Improving a nanobody against a bacterial DUF3253 domain-containing protein

The target is a bacterial DUF3253 domain-containing protein: MSDAAIREAILAAAVARGADKSLCPSEVARALAPEDWRPLMGRVRREAIALAREGRIEVLRKGRPVDPGAEIRGVIRLRIRP

The starting nanobody, numbered sequentially along its chain, is: QVQLVESGGGLVQAGGSLRLSCAASESLSSILVMGWFRQAPGPEREFVATISISDGSTYYRNSVKGRFTISRDNAKNTVYLQMNNMKPEDTAVYYCAAIGRTVANNSLFFAYWGQGTQVTVSS

Backbone model:
């Protein structure tokens, strides 16, 4: 699965969820690799942070947007920017 | 509504090959991801392969890597599964499924499924 396909799936999932809710990165990985999705999680996280640095989406920690240019540790959620 | 129809299933000896086809009732451009799943005797359907329609990139279950190839032909609105070096454990009903670009349920999921085609690998 290419990085471009992963980025497309992240954007499609975020648009589908809407700007007033958030999604777990695992939803993207499960769409691309059902039942064998855990190996994709690192790549999905990396591409999501890249999209956030480009201003396309937000990365959230505990419900709050974080600076995507900083080091981000722990569980994240994703949301489309309005 | 996208309708999916599988074909190409049958009986093959171990080591043999089969090619499955999945014809979509609409242009593949309305589809984000196509996939193949299989269900052996038992309750659980398992993932085999997915393909991103926009760029043709793929993901495979580990046990089929190097033996199976998923591909698409946009002009024919068809996705294929080429299965080589088949093993008895590949015996299953194979289903084609799709994630559409238009969202029915606020999340990505395989909303469209074919009726399945039986593949049997004899030893």
């Amino acid at each position: 699965m290419s990085d471009a396909a992963i980025r497309e799936a992240i954007l499609a999932a975020a648009v589908a969820r809407g700007a007033d809710k958030s999604l777990c990165p695992s939803e993207v990985a499960r769409a691309l690799a059902p039942e064998d999705w855990r190996p994709l999680m690192g790549r999905v996280r990396r591409e999501a942070i890249a999209l956030a640095r480009e201003g396309r989406i937000e990365v959230l920690r505990k419900g709050r947007p974080v600076d995507p240019g900083a080091e981000i540790r722990g569980v994240i959620r994703l949301r489309i920017r309005p | 509504q996208v309708q999916l129809v599988e074909s190409g299933g049958g009986l093959v000896q171990a080591g043999g090959s089969l090619r499955l086809s999945c014809a979509a009732s609409e242009s593949l451009s309305s589809i984000l991801v196509m996939g193949w799943f299989r269900q052996a005797p038992g309750p659980e359907r398992e993932f085999v392969a997915t393909i991103s329609i926009s760029d043709g990139s793929t993901y495979y279950r580990n046990s089929v890597k190097g033996r199976f190839t998923i591909s698409r032909d946009n002009a024919k609105n068809t996705v294929y599964l080429q299965m080589n070096n088949m093993k008895p454990e590949d015996t299953a009903v194979y289903y084609c499924a799709a994630i559409g670009r238009t969202v029915a349920n606020n999340s990505l999921f395989f909303a469209y499924w074919g009726q399945g085609t039986q593949v049997t690998v004899s030893s």

All structures and binding effects here are computed rather than measured, so they may be mistaken.

Problem 1. Claim: the binder's L108→N variant and the starting design bind the target about equally. True or false?

Solution. False; the variant is predicted to bind far worse. In the binder's CDR3 loop, L108 rests against target A9, A12, A13 and A31, whereas with asparagine no reliable binding pose emerges. These helical alanines form a nonpolar patch, which probably suits leucine much better than an amide that needs hydrogen-bond partners.

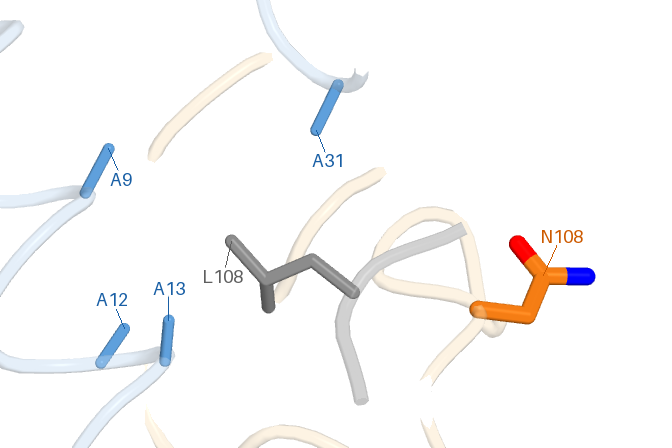
L108→N beside target A9, A12, A13 and A31, with the old side chain gray, the new one orange and target residues blue. Each close-up shows one of several predicted models, with close polar atoms joined by dashes; some don't hold up in repeat predictions, and the text doesn't count them.

Problem 2. Rate the binder mutation S52→G as positive, negative or null for affinity.

Solution. Strongly negative, by prediction. S52 in CDR2 only grazes target M1, A5 and E8, yet the glycine variant cannot be placed with confidence. Such slight contacts do not explain the loss, though glycine's flexibility may unsettle the loop.

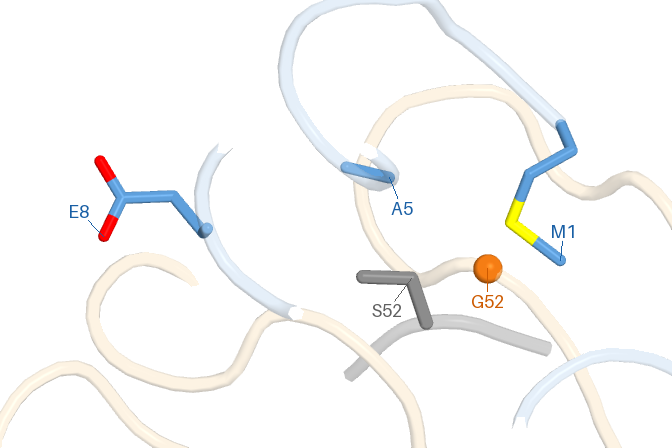
S52→G with target M1, A5 and E8.

Problem 3. Does the binder's S54→D variant outperform the best design so far at binding?

Solution. No, it is predicted to underperform. S54 in CDR2 hydrogen-bonds to target E8. Aspartate bonds instead to the side chain and backbone of target S2, and the pose shifts. The binder gains contacts with target M1 and A9, but its F37, F47 and T50 lose interactions with target P34, E35 and L32, respectively. Repulsion from E8 may contribute to this poor trade.

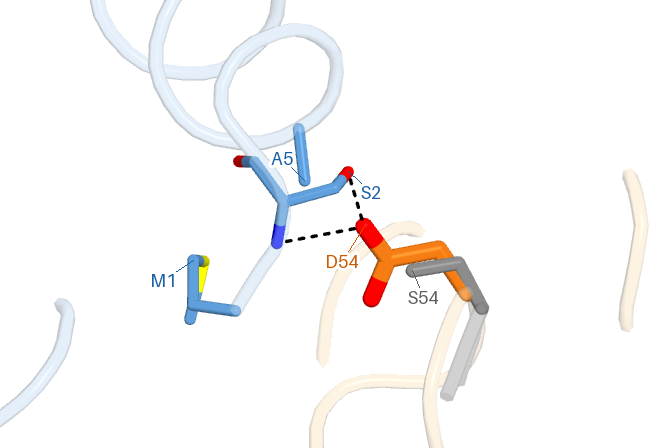
S54→D with target M1, S2 and A5.

Problem 4. Claim: the S54→N variant is a better binder than the best design so far. Agree or disagree?

Solution. Disagree; its predicted binding is far worse. Where serine bonds to target E8, asparagine yields no convincing complex. Asparagine is neutral, so charge cannot be the whole difficulty here, and the size and reach of serine's hydroxyl probably matter.

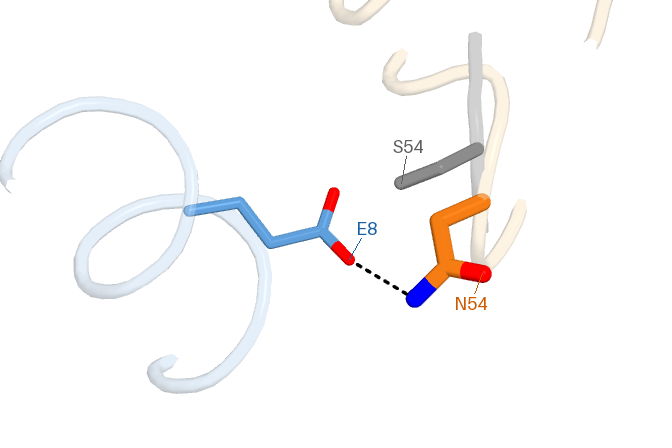
S54→N with target E8.

Problem 5. Claim: the binder's S54→E variant and the best design so far bind about equally. True or false?

Solution. False; the variant is expected to bind far worse. Glutamate replaces the hydrogen-bond donor facing target E8 with a like charge, and no dependable pose remains. Aspartate, asparagine and glutamate are all larger than serine, which suggests that this spot needs a small donor.

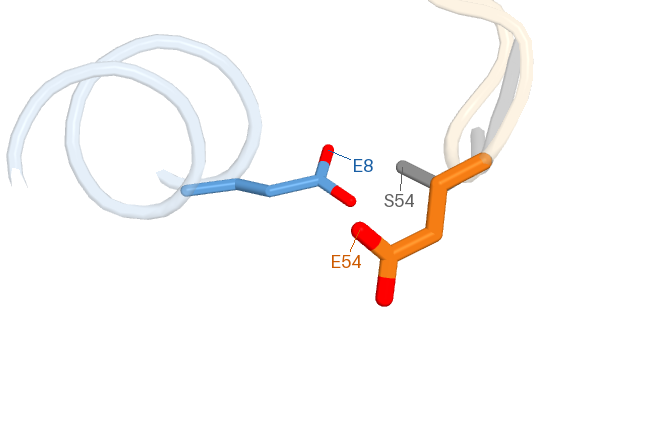
S54→E with target E8.

Problem 6. Rate the binder mutation T50→P as positive, negative or null for affinity.

Solution. Negative, by a large computed margin. T50 in CDR2 lies against target L32 and hydrogen-bonds to its backbone, while the proline variant has no clear placement. Proline lacks both a hydroxyl and a backbone NH, so it may distort the binder's strand as well as alter the contact.

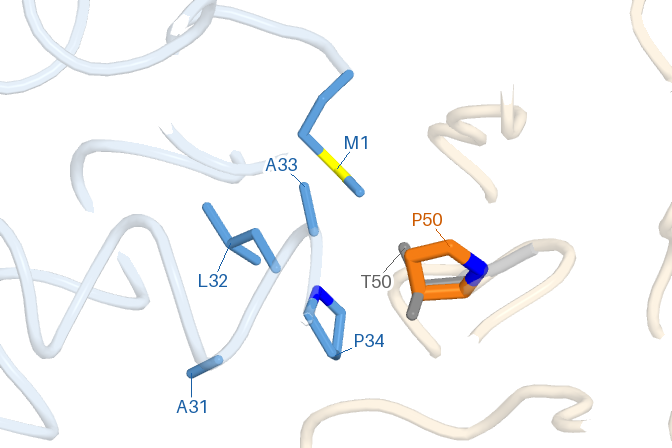
T50→P with target M1, A31, L32, A33 and P34.

Problem 7. Does the binder's T50→E variant outperform the best design so far at binding?

Solution. No, it is predicted to underperform badly. Threonine's fit against target L32 again gives way to an uncertain pose. Glutamate probably forces a long, charged side chain into close, mostly nonpolar surroundings that accommodate compact threonine.

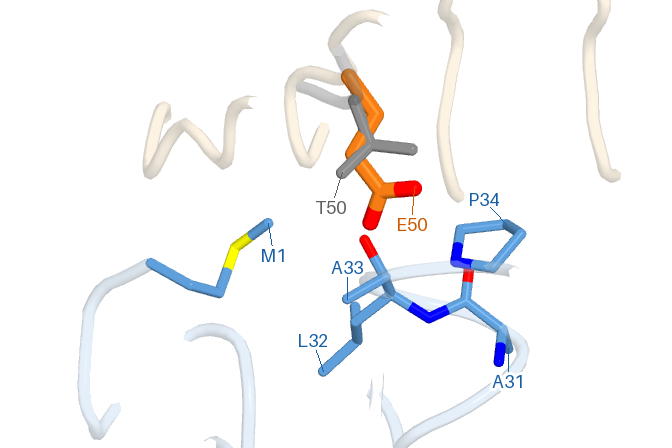
T50→E with target M1, A31, L32, A33 and P34.

Problem 8. Claim: the R101→H variant is a better binder than the best design so far. Agree or disagree?

Solution. Disagree; modelled binding is far worse. R101 in the binder's CDR3 forms a salt bridge with target E8, and with histidine no trustworthy arrangement appears. Shorter and mostly uncharged at neutral pH, histidine is presumably a poor partner for that carboxylate.

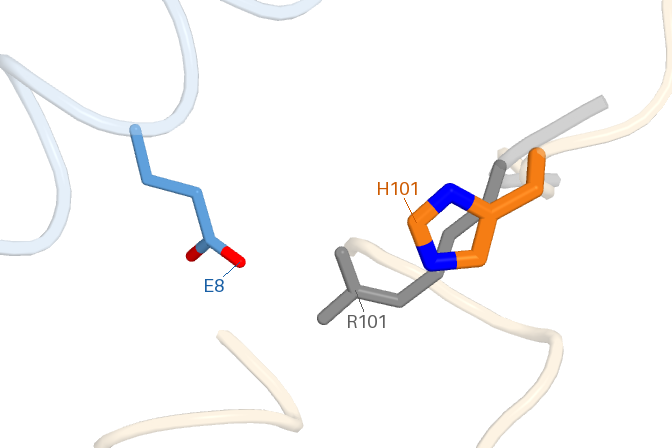
R101→H with target E8.

Problem 9. Claim: the binder's S52→N variant and the best design so far bind about equally. True or false?

Solution. False; predicted binding falls sharply. Serine sits lightly beside target M1, A5 and E8, and asparagine leaves the binder's position in doubt. The contacts again offer little explanation, but with both glycine and asparagine faring poorly, serine may support the loop's shape in a tight space.

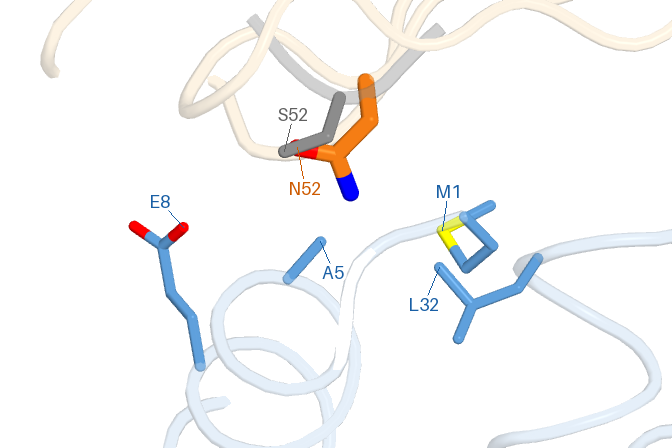
S52→N with target M1, A5, E8 and L32.

Problem 10. Rate the binder mutation S107→V as positive, negative or null for affinity.

Solution. Positive, according to the prediction. S107 in CDR3 merely brushes target A16, R17 and E27. Valine settles against E27, and binder T50 gains contact with target P34. Even glutamate has a nonpolar stretch behind its charged tip, which valine's methyl groups may cover. S107→V is carried forward into the best design so far.

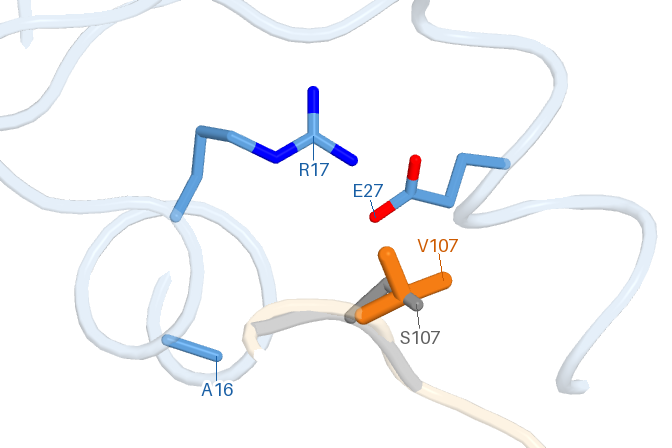
S107→V with target A16, R17 and E27.

Problem 11. Does the binder's F110→Y variant outperform the best design so far at binding?

Solution. Yes, it is predicted to outperform. F110 in CDR3 leans on target P34. Tyrosine keeps that contact and adds a hydrogen bond to the backbone of target A31. Elsewhere, binder L32 meets target A12, while binder T50 stops packing against target L32. The benefit plausibly comes from adding a hydroxyl without giving up the ring. F110→Y is kept.

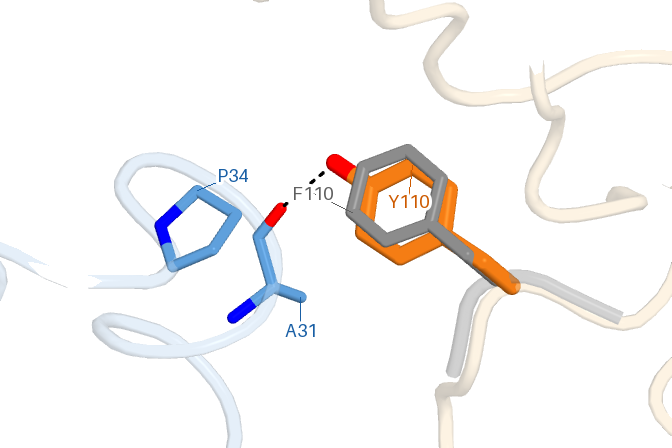
F110→Y with target A31 and P34.

Problem 12. Claim: the N106→I variant is a better binder than the best design so far. Agree or disagree?

Solution. Disagree; it is expected to bind worse. At this step, N106 in the binder's CDR3 bonds through its side chain to the backbone of target A16, and through its backbone to target R17. Isoleucine retains only the R17 bond. The cost may reflect the missing polar contact, the added branched bulk or both.

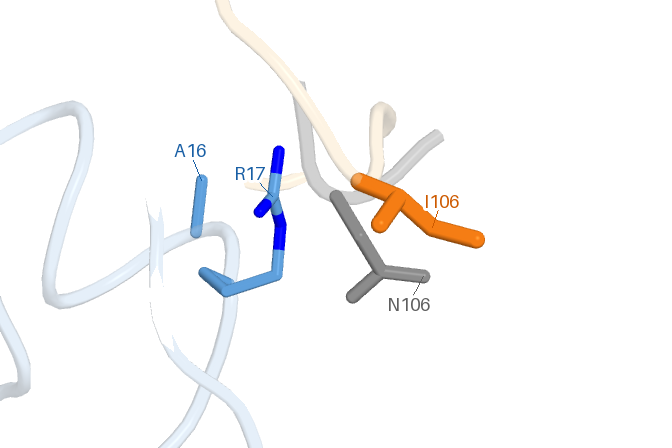
N106→I with target A16 and R17.

Problem 13. Claim: the binder's Y59→D variant and the best design so far bind about equally. True or false?

Solution. False; computed binding is far worse. Y59 in CDR2 spans target M1, A33, D36 and L40, and hydrogen-bonds to both the backbone and side chain of D36. Aspartate keeps only the A33 contact. Binder S52 gains contact with target M1, but links to target A16, P34 and E35 are lost elsewhere. A short acid probably leaves this broad surface uncovered and repels target D36.

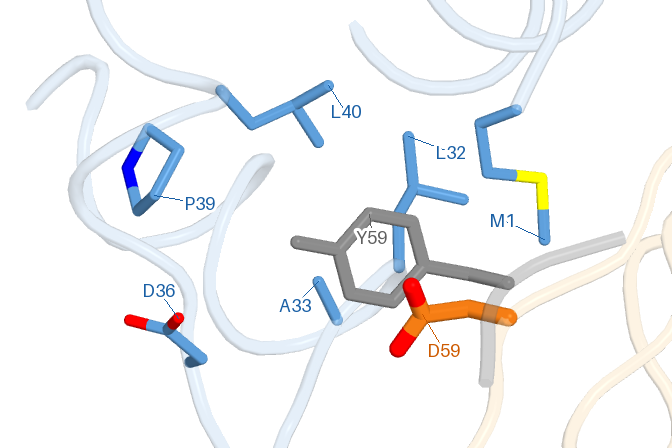
Y59→D with target M1, L32, A33, D36, P39 and L40.

Problem 14. Rate the binder mutation V33→F as positive, negative or null for affinity.

Solution. Positive, as modelled. V33 in CDR1 scarcely reaches target A31 and L32, whereas phenylalanine presses against target M1, A5, A9 and L32. The larger ring appears to fill unused nonpolar space. Binder R61 also gains a salt bridge with target D36, and binder F47 moves its packing from target E35 to A33 and D36. In exchange, binder L32 leaves target A12, and binder T50 loses its hydrogen bond to target L32, so that bond seems dispensable. V33→F is carried forward.

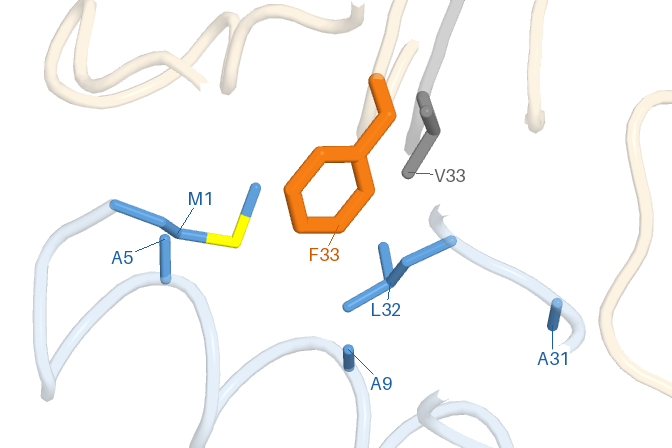
V33→F with target M1, A5, A9, A31 and L32.

Problem 15. Does the binder's I99→T variant outperform the best design so far at binding?

Solution. No, its predicted binding is much weaker. I99 in CDR3 now makes only glancing contact with target A31 and L32, yet threonine gives no credible pose. Those contacts cannot account for so large an effect. Isoleucine may instead brace neighboring binder side chains in a way that smaller, polar threonine cannot.

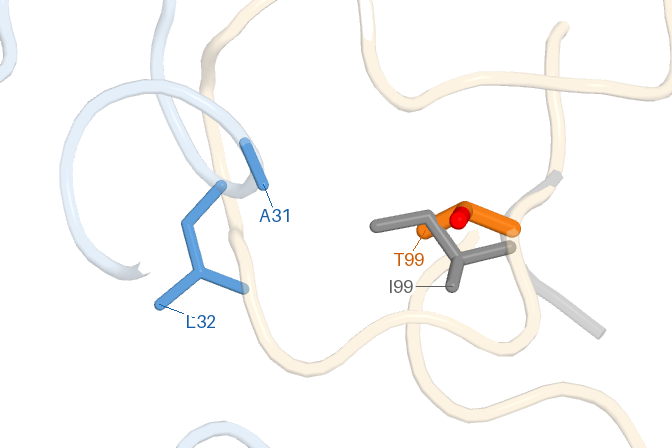
I99→T with target A31 and L32.

Problem 16. Claim: the Y110→E variant is a better binder than the best design so far. Agree or disagree?

Solution. Disagree; it is predicted to bind far worse. By this step, binder Y110 lies against target L32 and hydrogen-bonds to its backbone. With glutamate, the complex is poorly defined. Glutamate lacks the ring shared by phenylalanine and tyrosine and cannot donate a hydrogen bond to a backbone carbonyl, which probably explains the difference.

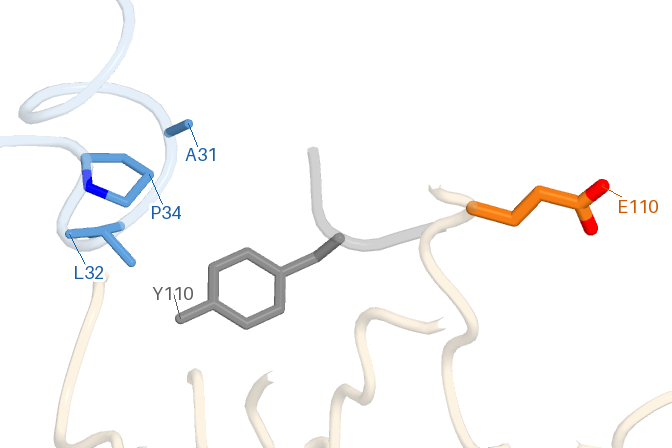
Y110→E with target A31, L32 and P34.

Problem 17. Claim: the binder's L32→P variant and the best design so far bind about equally. True or false?

Solution. False; the variant is modelled to bind worse. Binder L32 in CDR1 rests on target E8, which proline hardly reaches. CDR3 changes too: R101 loses its salt bridge to target E8, V103 leaves target A16, and L108 leaves target A9. New contacts between binder N106 and target R17 apparently do not compensate. Leucine may therefore help position the neighboring loop.

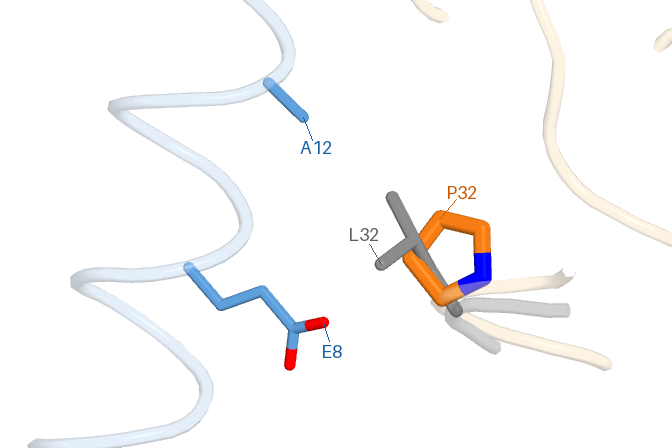
Binder L32→P with target E8 and A12.

Problem 18. Rate the binder mutation N106→G as positive, negative or null for affinity.

Solution. Null, most likely, as predicted binding is about the same. Binder N106 now only skims target A16 and R17, and glycine makes a backbone hydrogen bond to R17. The asparagine side chain seems to contribute little in this design. Isoleucine, by contrast, adds branched bulk in a design where asparagine still bonds to target A16. The best design so far retains N106.

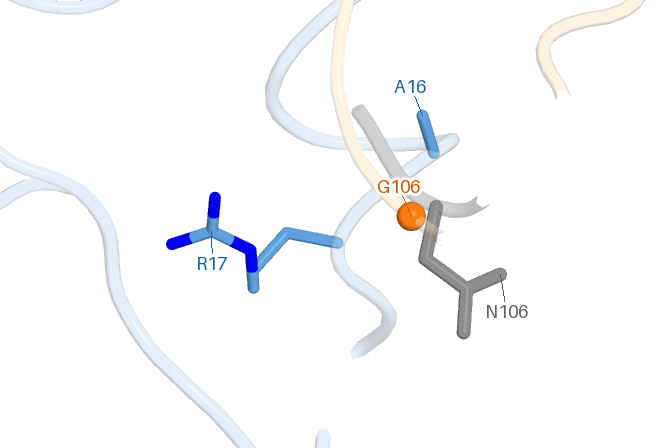
N106→G with target A16 and R17.

Problem 19. Does the binder's S57→N variant outperform the best design so far at binding?

Solution. No, it is expected to underperform by a wide margin. S57 in CDR2 nestles against target M1 and S2 and hydrogen-bonds to both the backbone and side chain of S2. Asparagine yields no reliable pose, perhaps because its longer amide cannot reproduce that close geometry.

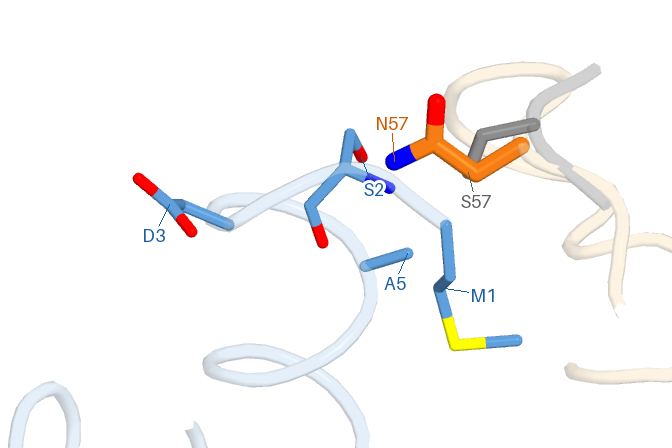
S57→N with target M1, S2, D3 and A5.

The best design overall is V33→F + S107→V + F110→Y, predicted to bind far better than the start and with a confidently modelled interface: QVQLVESGGGLVQAGGSLRLSCAASESLSSILFMGWFRQAPGPEREFVATISISDGSTYYRNSVKGRFTISRDNAKNTVYLQMNNMKPEDTAVYYCAAIGRTVANNVLFYAYWGQGTQVTVSS

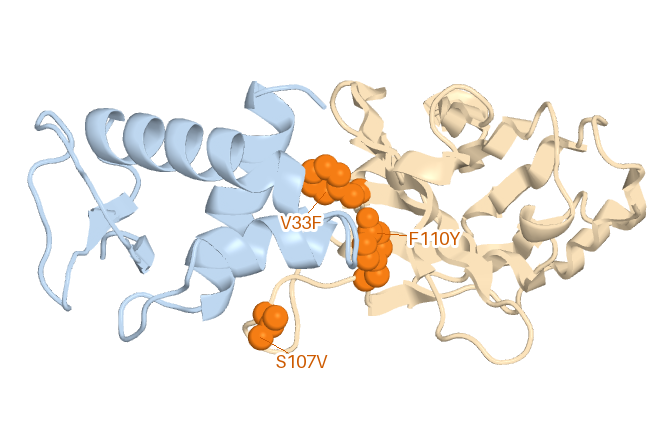
The whole final complex, with the target pale blue, the binder pale orange and the side chains that differ from the start as orange spheres.

Against this target, the predictions favor a binder that covers the alanine-rich helices and adjoining loops with nonpolar and aromatic side chains. Binder L108 covers target A9, A12, A13 and A31, while binder F33 fills the space by target M1, A5, A9 and L32. Tyrosines at binder positions 59 and 110 combine ring packing with hydrogen bonds to the target's backbone, and framework F37 and F47 meet target P34. Valine is preferred to serine at binder position 107, although its packing against target E27 does not persist in the final model.

The favored polar contacts are precise. Binder S54 and R101 engage target E8, binder D55, S57 and T58 hold the target's N-terminus, and binder R61 pairs with target D36. On the binder, the predictions disfavor enlarging the serines at 52, 54 and 57, glycine at 52, proline at 32 or 50, histidine at 101 and isoleucine at 106. They also argue against acids at 50, 54, 59 and 110, and against polar replacements for I99 and L108.